# Designing a minibinder for a DUF4783 domain-containing protein

The target is a DUF4783 domain-containing protein from Rhodanobacteraceae.

Target sequence: MHRMIAITMLFALLALPAFAQQDAEQQKIAYLIDSVATLQGATFIRNGTEYDAKHAADHMRLKLRFAGSRVKTAEDFITYCGTGSSISGIKYTIRFRDGRVVDSATFLLGKLAEYEIGHEDHALIPPVH

Starting binder: GVSEELKREYEKMLYNLLRSAGVDVTEEEVKEFMSKVKPEYSLEDAGIMMVEFVLDLAKGERGIEAAKRIADEMEKRMKEIRKR

Computed backbone of the complex, before any changes:
């Protein structure tokens, strides 16, 4: 019984490096999109057009459909889907409830750092928003 | 790359799908957009740019739906190109 469990765990361990890395990056990307989708009181600005959080997240999902094979990491996702317009070169921004305006890429990088610190159990620096 | 033939095909596809989705766009606006798609860009880059263009033109649920239709059609066309 225990030997069969150990053998199963060993096979999972041998397969895990590639599969776990791909799954881990997909979890980070899902966290980033969810961070956008659930952001309260924020306005997302793309090419001078204002979007609520739900539509901004839908926008990112649609871009990801084309960049999916080129997006291997959460950083790739931020670069290809969350940074700015490929047409105009204009950066995407977020206006928060308090009036602060932050680049979308900066917000997403902060959320990624927050996620990575929280999942390593070595977090010594509070996440920034 | 995006050849001139592909750009003309994408221009027609984009215009027709946007008009059928009720998005108010002119042929000139679509042509101007397509002029920004350079020959060295990948088909994936062109797809991303088309989604961005549609979402800038059409807001709300209509824009999301139109962009989904464009994404579906582009994915289909990219598959056909790879078969050739």
């Amino acid at each position: 019984m225990h030997r069969m469990i150990a053998i199963t765990m060993l096979f999972a361990l041998l397969a895990l490096p590639a599969f776990a890395q791909q799954d881990a990056e997909q979890q980070k990307i899902a966290y980033l999109i969810d961070s956008v989708a659930t952001l309260q009181g924020a306005t997302f600005i793309r090419n001078g057009t204002e979007y609520d959080a739900k539509h901004a997240a839908d926008h990112m999902r649609l871009k990801l459909r084309f960049a999916g094979s080129r997006v291997k990491t959460a950083e790739d996702f931020i670069t290809y889907c969350g940074t700015g317009s490929s047409i105009s070169g204009i950066k995407y921004t977020i206006r928060f409830r308090d009036g602060r305006v932050v680049d979308s890429a900066t917000f997403l990088l902060g959320k990624l750092a927050e996620y990575e610190i929280g999942h390593e159990d070595h977090a010594l620096i509070p996440p920034v928003h | 790359g995006v050849s001139e033939e592909l750009k003309r095909e994408y221009e027609k596809m984009l215009y027709n799908l946007l008009r059928s989705a009720g998005v108010d766009v002119t042929e000139e606006e679509v042509k101007e957009f397509m002029s920004k798609v350079k020959p060295e860009y990948s088909l994936e880059d062109a797809g991303i740019m088309m989604v961005e263009f549609v979402l800038d033109l059409a807001k709300g649920e209509r824009g999301i739906e139109a962009a989904k239709r464009i994404a579906d059609e582009m994915e289909k066309r990219m598959k056909e190109i790879r078969k050739r």

All structures and outcomes described here are computed, and none has been measured in an experiment.

## Binder helices 3 and 4

Problem: Step 1 makes R62N+I64L in binder helix 4. R62 has no steady target contact, and I64 lies against target D58. How does the design fare?

Solution: It is far inferior by the score, so the starting design remains the parent. The variant cannot be placed confidently on the target, leaving no contacts to explain why.

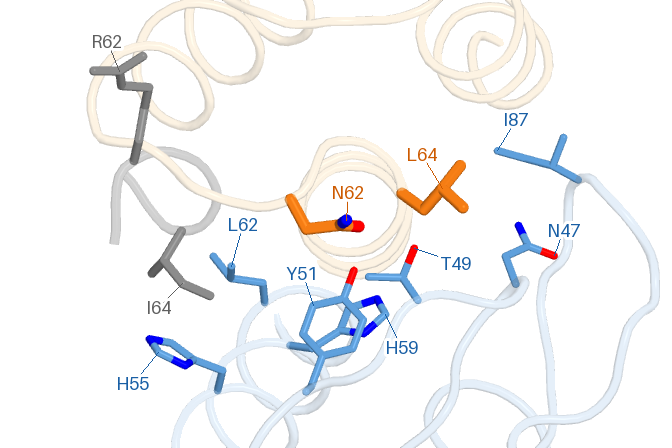
R62N+I64L laid onto the parent's pose near target H55, H59 and L62, with old side chains gray, new ones orange and target residues blue. The close-ups each come from a single predicted structure, whose polar contacts are dashed; some don't hold up in repeat predictions, and the text doesn't count them.

Problem: Step 2 makes E52D+A71L. Binder E52, in helix 3, forms a salt bridge with target K63 and hydrogen bonds to loop residues S86 and I87. Binder A71, in helix 4, touches target F66. What follows?

Solution: The pair is predicted to boost binding and is carried forward. D52 keeps the bridge and the S86 bonds, while L71 reaches target L62 as well as F66. A snugger acid, fuller hydrophobic packing or both may be responsible.

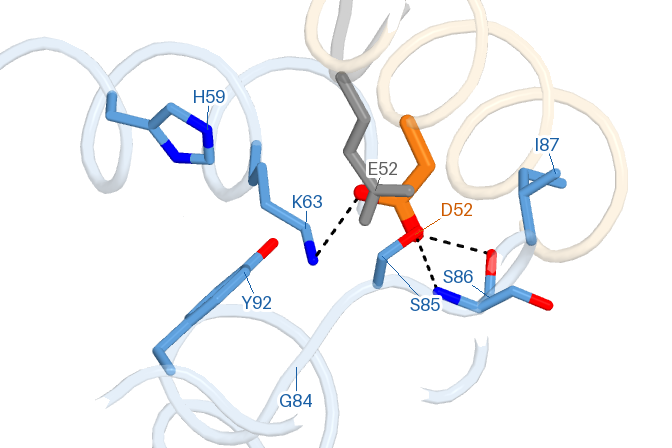
E52D beside target K63, S85, S86 and I87.

Problem: Step 3 makes D52E+E75A. Binder D52 holds target K63, S85 and S86, while E75, in helix 4, pairs with target R65 and touches F66. What is the effect?

Solution: The modelled interface deteriorates sharply, and the parent stays. E52 keeps K63 and reaches target R46 and Y92 but leaves S86, and A75 cannot form a salt bridge. Either loss could outweigh the gains.

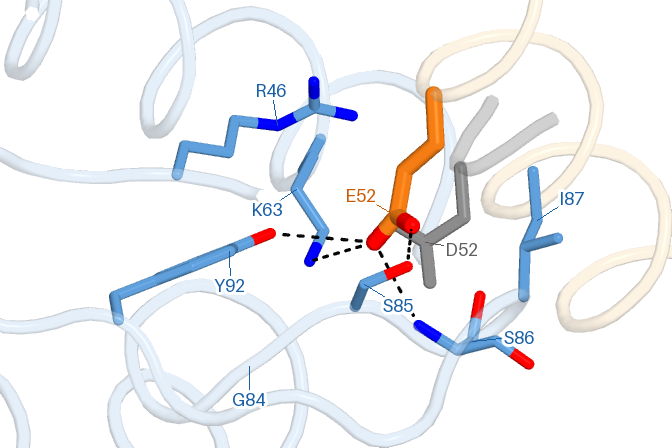
D52E among target R46, K63, S86 and Y92.

Problem: Step 4 makes D52K alone, reversing the charge beside target K63 and S86. What happens?

Solution: This is predicted to destabilize the complex greatly and is discarded. K52 retains only a hydrogen bond to S86. Replacing an attraction to K63 with a like charge is the probable cause.

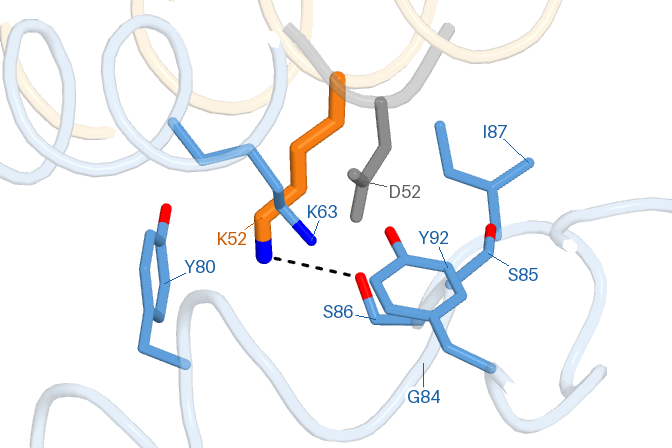
D52K near target K63 and S86.

Problem: Step 5 makes F33W+L55T. Binder F33, in helix 2, rests on target I87, and L55, in helix 3, on target H59 and K63. How does the variant compare?

Solution: It is far inferior by the score and is dropped. W33 still meets I87, while T55 touches H59, loses K63 and hydrogen bonds to target R46. Threonine may cover too little surface, though the bulkier tryptophan could also be at fault.

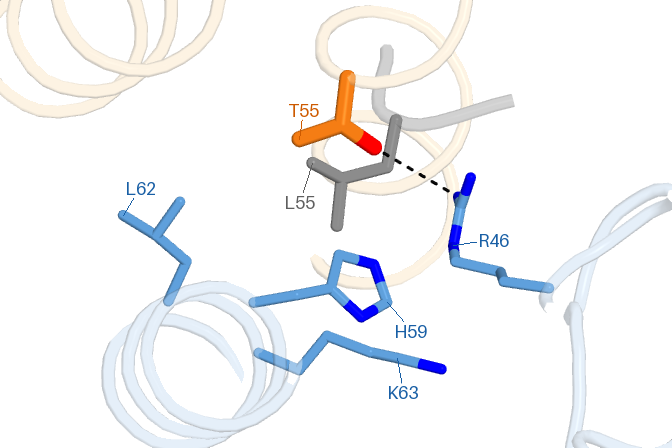
L55T with target R46, H59, L62 and K63.

## Around target L62 and F66

Problem: Step 6 makes V51L+M74E. Binder V51, in helix 3, contacts target K63 and F66, and M74, in helix 4, also contacts F66. What results?

Solution: The pair is predicted to diminish binding greatly, so the parent stands. The pose shifts: L51 adds target L62, and E74 leaves F66 for target F11. A charge probably suits the F66 ring poorly, but crowding by leucine cannot be excluded.

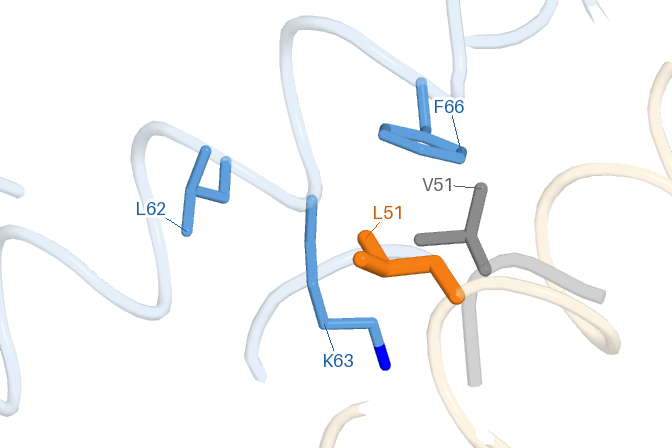
V51L near target L62, K63 and F66, with the old binder laid onto the new pose.

Problem: Step 7 makes L71K, at the binder leucine covering target L62 and F66. What does lysine do here?

Solution: The modelled interface deteriorates, and leucine stays. K71 touches F66 and bonds to the backbone of target R65, but loses L62. This greasy patch apparently prefers a nonpolar partner.

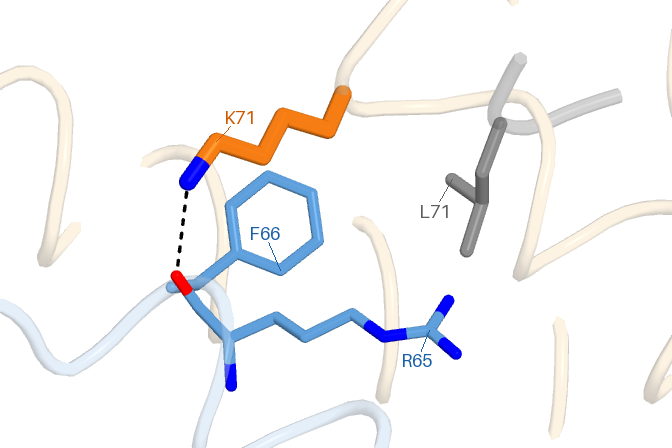
L71K beside target R65 and F66, with the old binder laid onto the new pose.

## The target's H55 helix and the loop beyond it

Problem: Step 8 makes K68E in binder helix 4. K68 forms a salt bridge with target D58 and touches L62. What does reversing its charge do?

Solution: The replacement is predicted to stabilize the complex and joins the parent. E68 hydrogen bonds to target H59, which may help. Yet it also trades a salt bridge for a like charge near D58, so the contacts do not fully explain the gain.

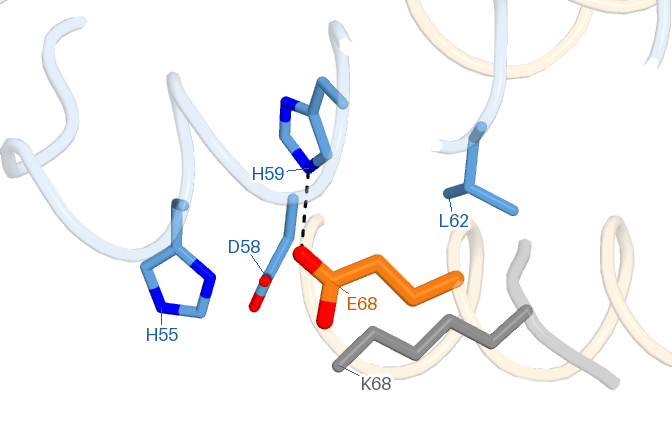
K68E among target H55, D58, H59 and L62.

Problem: Step 9 makes E44H+E68T. Binder E44, in helix 3, touches target A67, and E68 bonds to target H59. How does this rank?

Solution: It is inferior by the score and is not kept. H44 gains hydrogen bonds to target A67 and S69, but T68 only grazes L62 and R65. Binder M74 and M78 also lose target F66, a possible source of the decline.

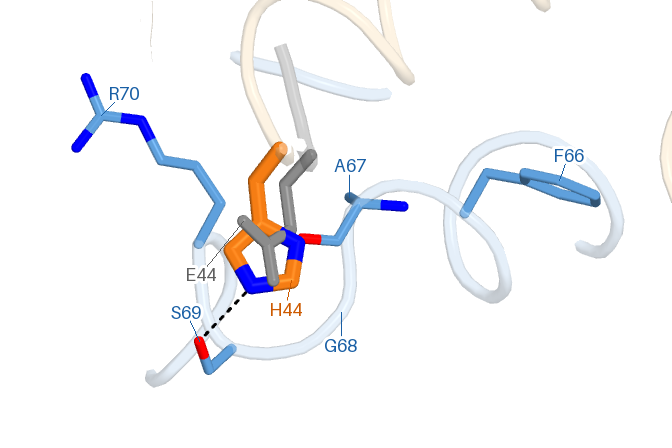
E44H beside target A67, G68 and S69.

Problem: Step 10 makes D56A+E68Y. Binder D56, in helix 3, hydrogen bonds to target S85, as E68 does to target H59. What is the outcome?

Solution: Binding is predicted to diminish steeply, and the parent is retained. Y68 spreads over target H55, D58 and L62, while A56 hardly reaches target N47. Both original hydrogen bonds vanish, which the added packing may not offset.

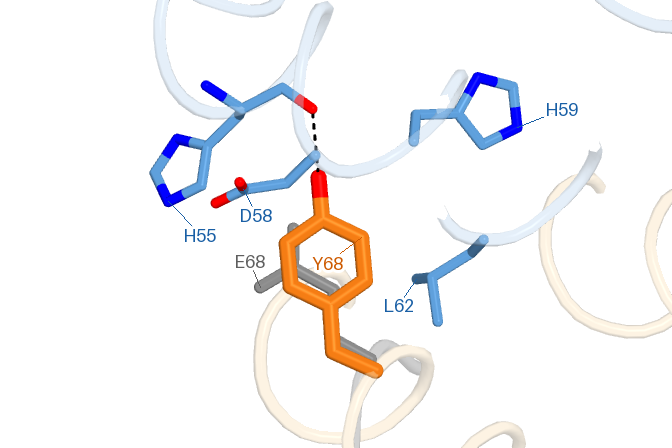
E68Y among target H55, D58, H59 and L62.

Problem: Step 11 makes I48N+M74L. Binder I48, in helix 3, nestles against target A67 and Y80, and M74 against F66. What changes?

Solution: The pair is predicted to destabilize the complex and is set aside. L74 still touches F66, whereas N48 swaps its packing for a bond to A67's backbone. Lost hydrophobic contact is a plausible, though unisolated, cause.

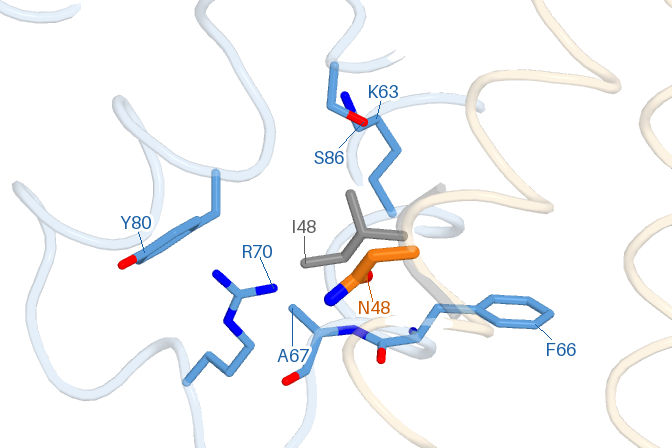
I48N near target A67 and Y80.

## Across the binding face

Problem: Step 12 makes D52N+G60F. Binder D52 grips target K63 and S86, and G60, in a binder loop, brushes target T49. How does the interface respond?

Solution: It deteriorates markedly in the model, and neither replacement is kept. The pose moves, N52 retains only a hydrogen bond to K63, and F60 meets target H59. Losing the charge may matter, as may losing glycine's flexibility.

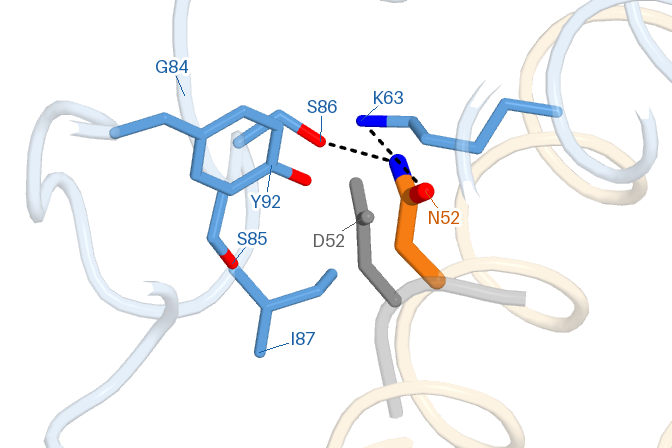
D52N beside target K63 and S86.

Problem: Step 13 makes F33M+E75D. Binder F33 touches target I87, and E75 contacts target R65 and F66. What is the effect?

Solution: The variant is about level by the score, so the parent stays. M33 keeps I87, and D75 keeps F66 and the R65 salt bridge. Preserving each side chain's character seems sufficient here.

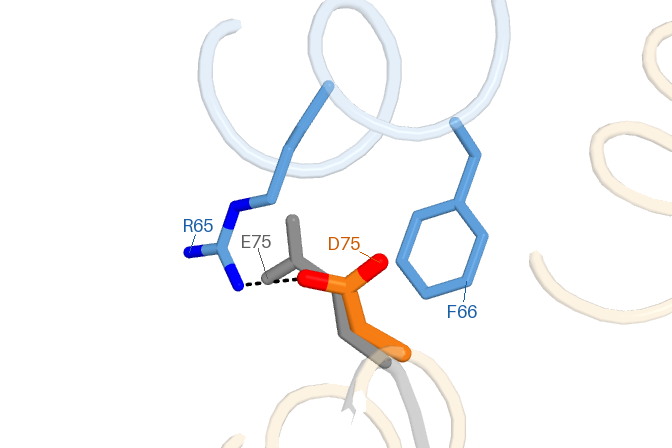
E75D beside target R65 and F66.

Problem: Step 14 makes L55F+K83R. Binder L55 now touches target R46 and H59, while K83, in helix 4, has no lasting target contact. What follows?

Solution: The modelled interface improves, and both replacements are carried forward. F55 packs against target Y51, H59 and L62, although binder E68 loses its H59 bond. Since R83 stays clear of the target, the broad ring is the likelier contributor, but it is not tested alone.

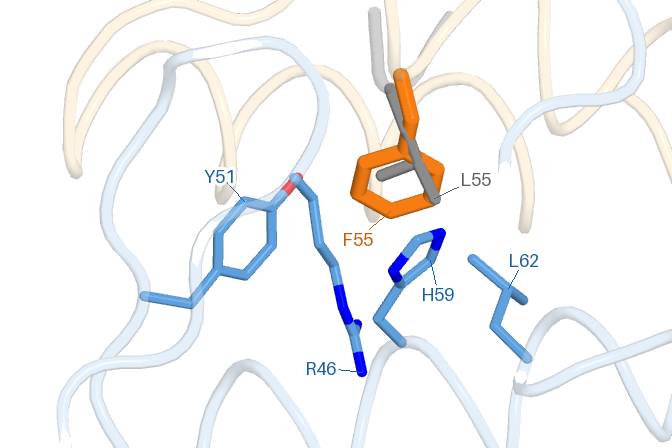
L55F among target R46, Y51, H59 and L62.

Problem: Step 15 makes I48L, where the binder meets target A67 and Y80. Does side-chain shape matter?

Solution: Predicted binding is essentially unchanged, and I48 remains. L48 keeps both contacts and adds target K63, while binder D56 loses hydrogen bonds. Either hydrophobic isomer appears to fit.

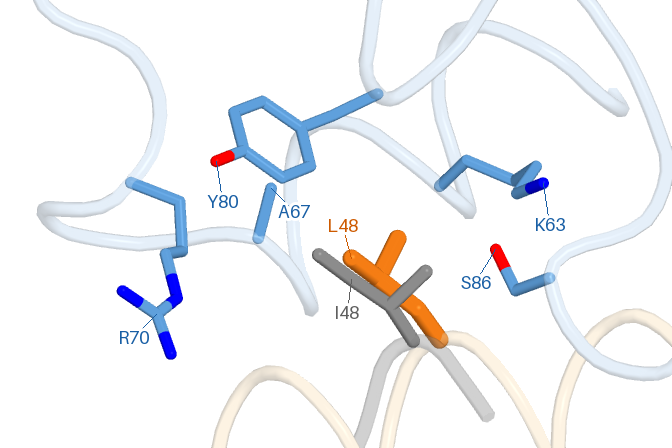
I48L near target K63, A67 and Y80.

Problem: Step 16 makes L43D, at a position in binder helix 3 without steady target contact. What does the charge do?

Solution: The score hardly moves, and the parent is kept. D43 also stays off the target, which probably explains the tolerance.

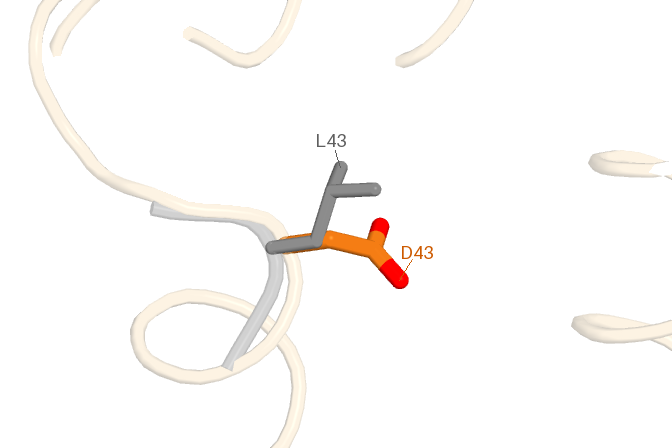
L43D, with no target residue close enough to be drawn.

Problem: Step 17 makes D52E alone, lengthening the binder acid that holds target K63 and S86. How does it compare?

Solution: It is predicted to diminish binding, so D52 stays. E52 bridges both target K63 and R46 and bonds to Y92, but gives up S86, and binder D56 loses target S85. In this parent, the shorter acid seems to fit the loop better.

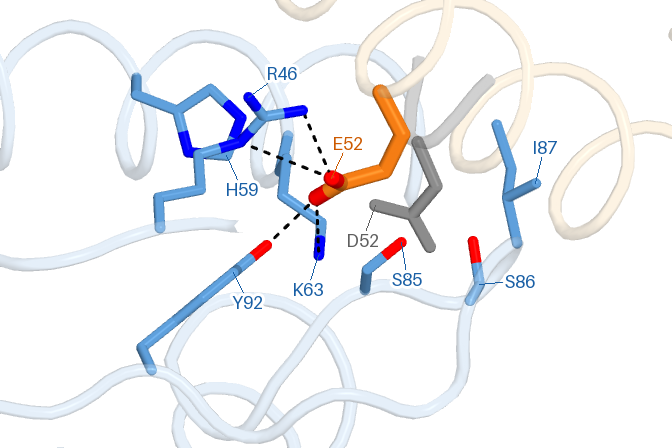
D52E among target R46, K63, S86 and Y92.

Problem: Step 18 makes F55L+E65R. Binder F55 covers target Y51, H59 and L62, and E65, in helix 4, skims target H55. What results?

Solution: The variant is inferior by the score and is dropped. L55 returns to target R46 and H59, losing Y51 and L62, and binder R65 makes no steady contact. This supports a role for the ring, although E65R may contribute.

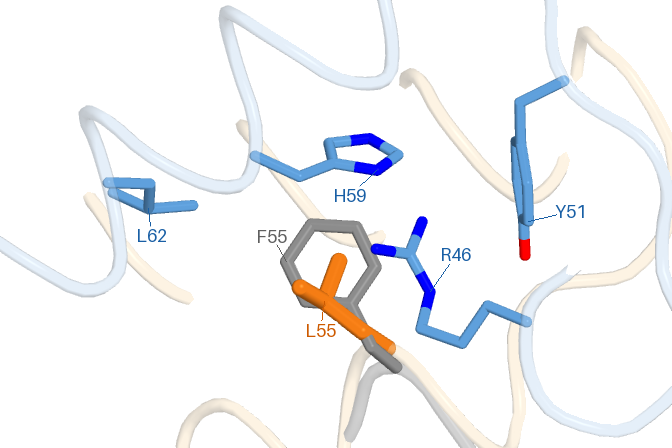
F55L among target R46, Y51, H59 and L62.

## What the target wants

The best design comes from step 14. It carries E52D+L55F+K68E+A71L+K83R and is far superior to the start by the score.

Final binder: GVSEELKREYEKMLYNLLRSAGVDVTEEEVKEFMSKVKPEYSLEDAGIMMVDFVFDLAKGERGIEAAERILDEMEKRMKEIRRR

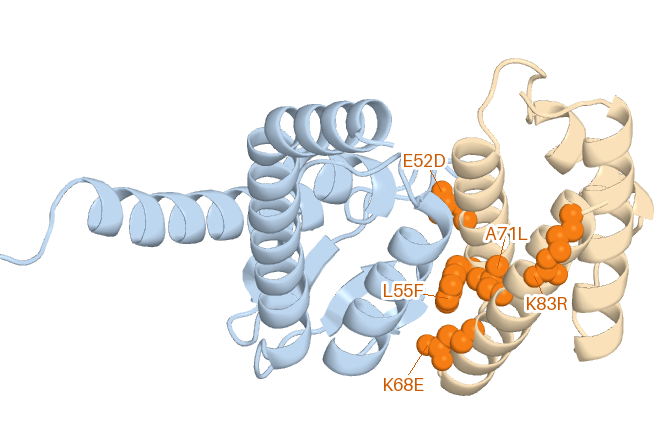
The whole final complex, with the target pale blue, the binder pale orange and side chains that differ from the start as orange spheres.

The predictions favor a short acid at binder position 52, pairing with target K63 and bonding to S86. They also favor nonpolar cover for target L62 and F66, supplied by binder V51, L71, M74 and M78, and probably an aromatic ring at binder position 55 against target Y51, H59 and L62.

Around this core, the favored designs keep hydrophobic side chains at binder positions 33 and 48, facing target I87 and A67/Y80 respectively. They also keep binder D56 by target S85 and acids at 72 and 75 by target R65, though these are not tested singly. Glutamate ranks above lysine at binder position 68, for unclear reasons.

The predictions argue against lysine at binder positions 52 and 71 and against lengthening D52. Less certainly, they disfavor removing the charge at 52 or 75 and placing polar side chains at 48, 55 or 74.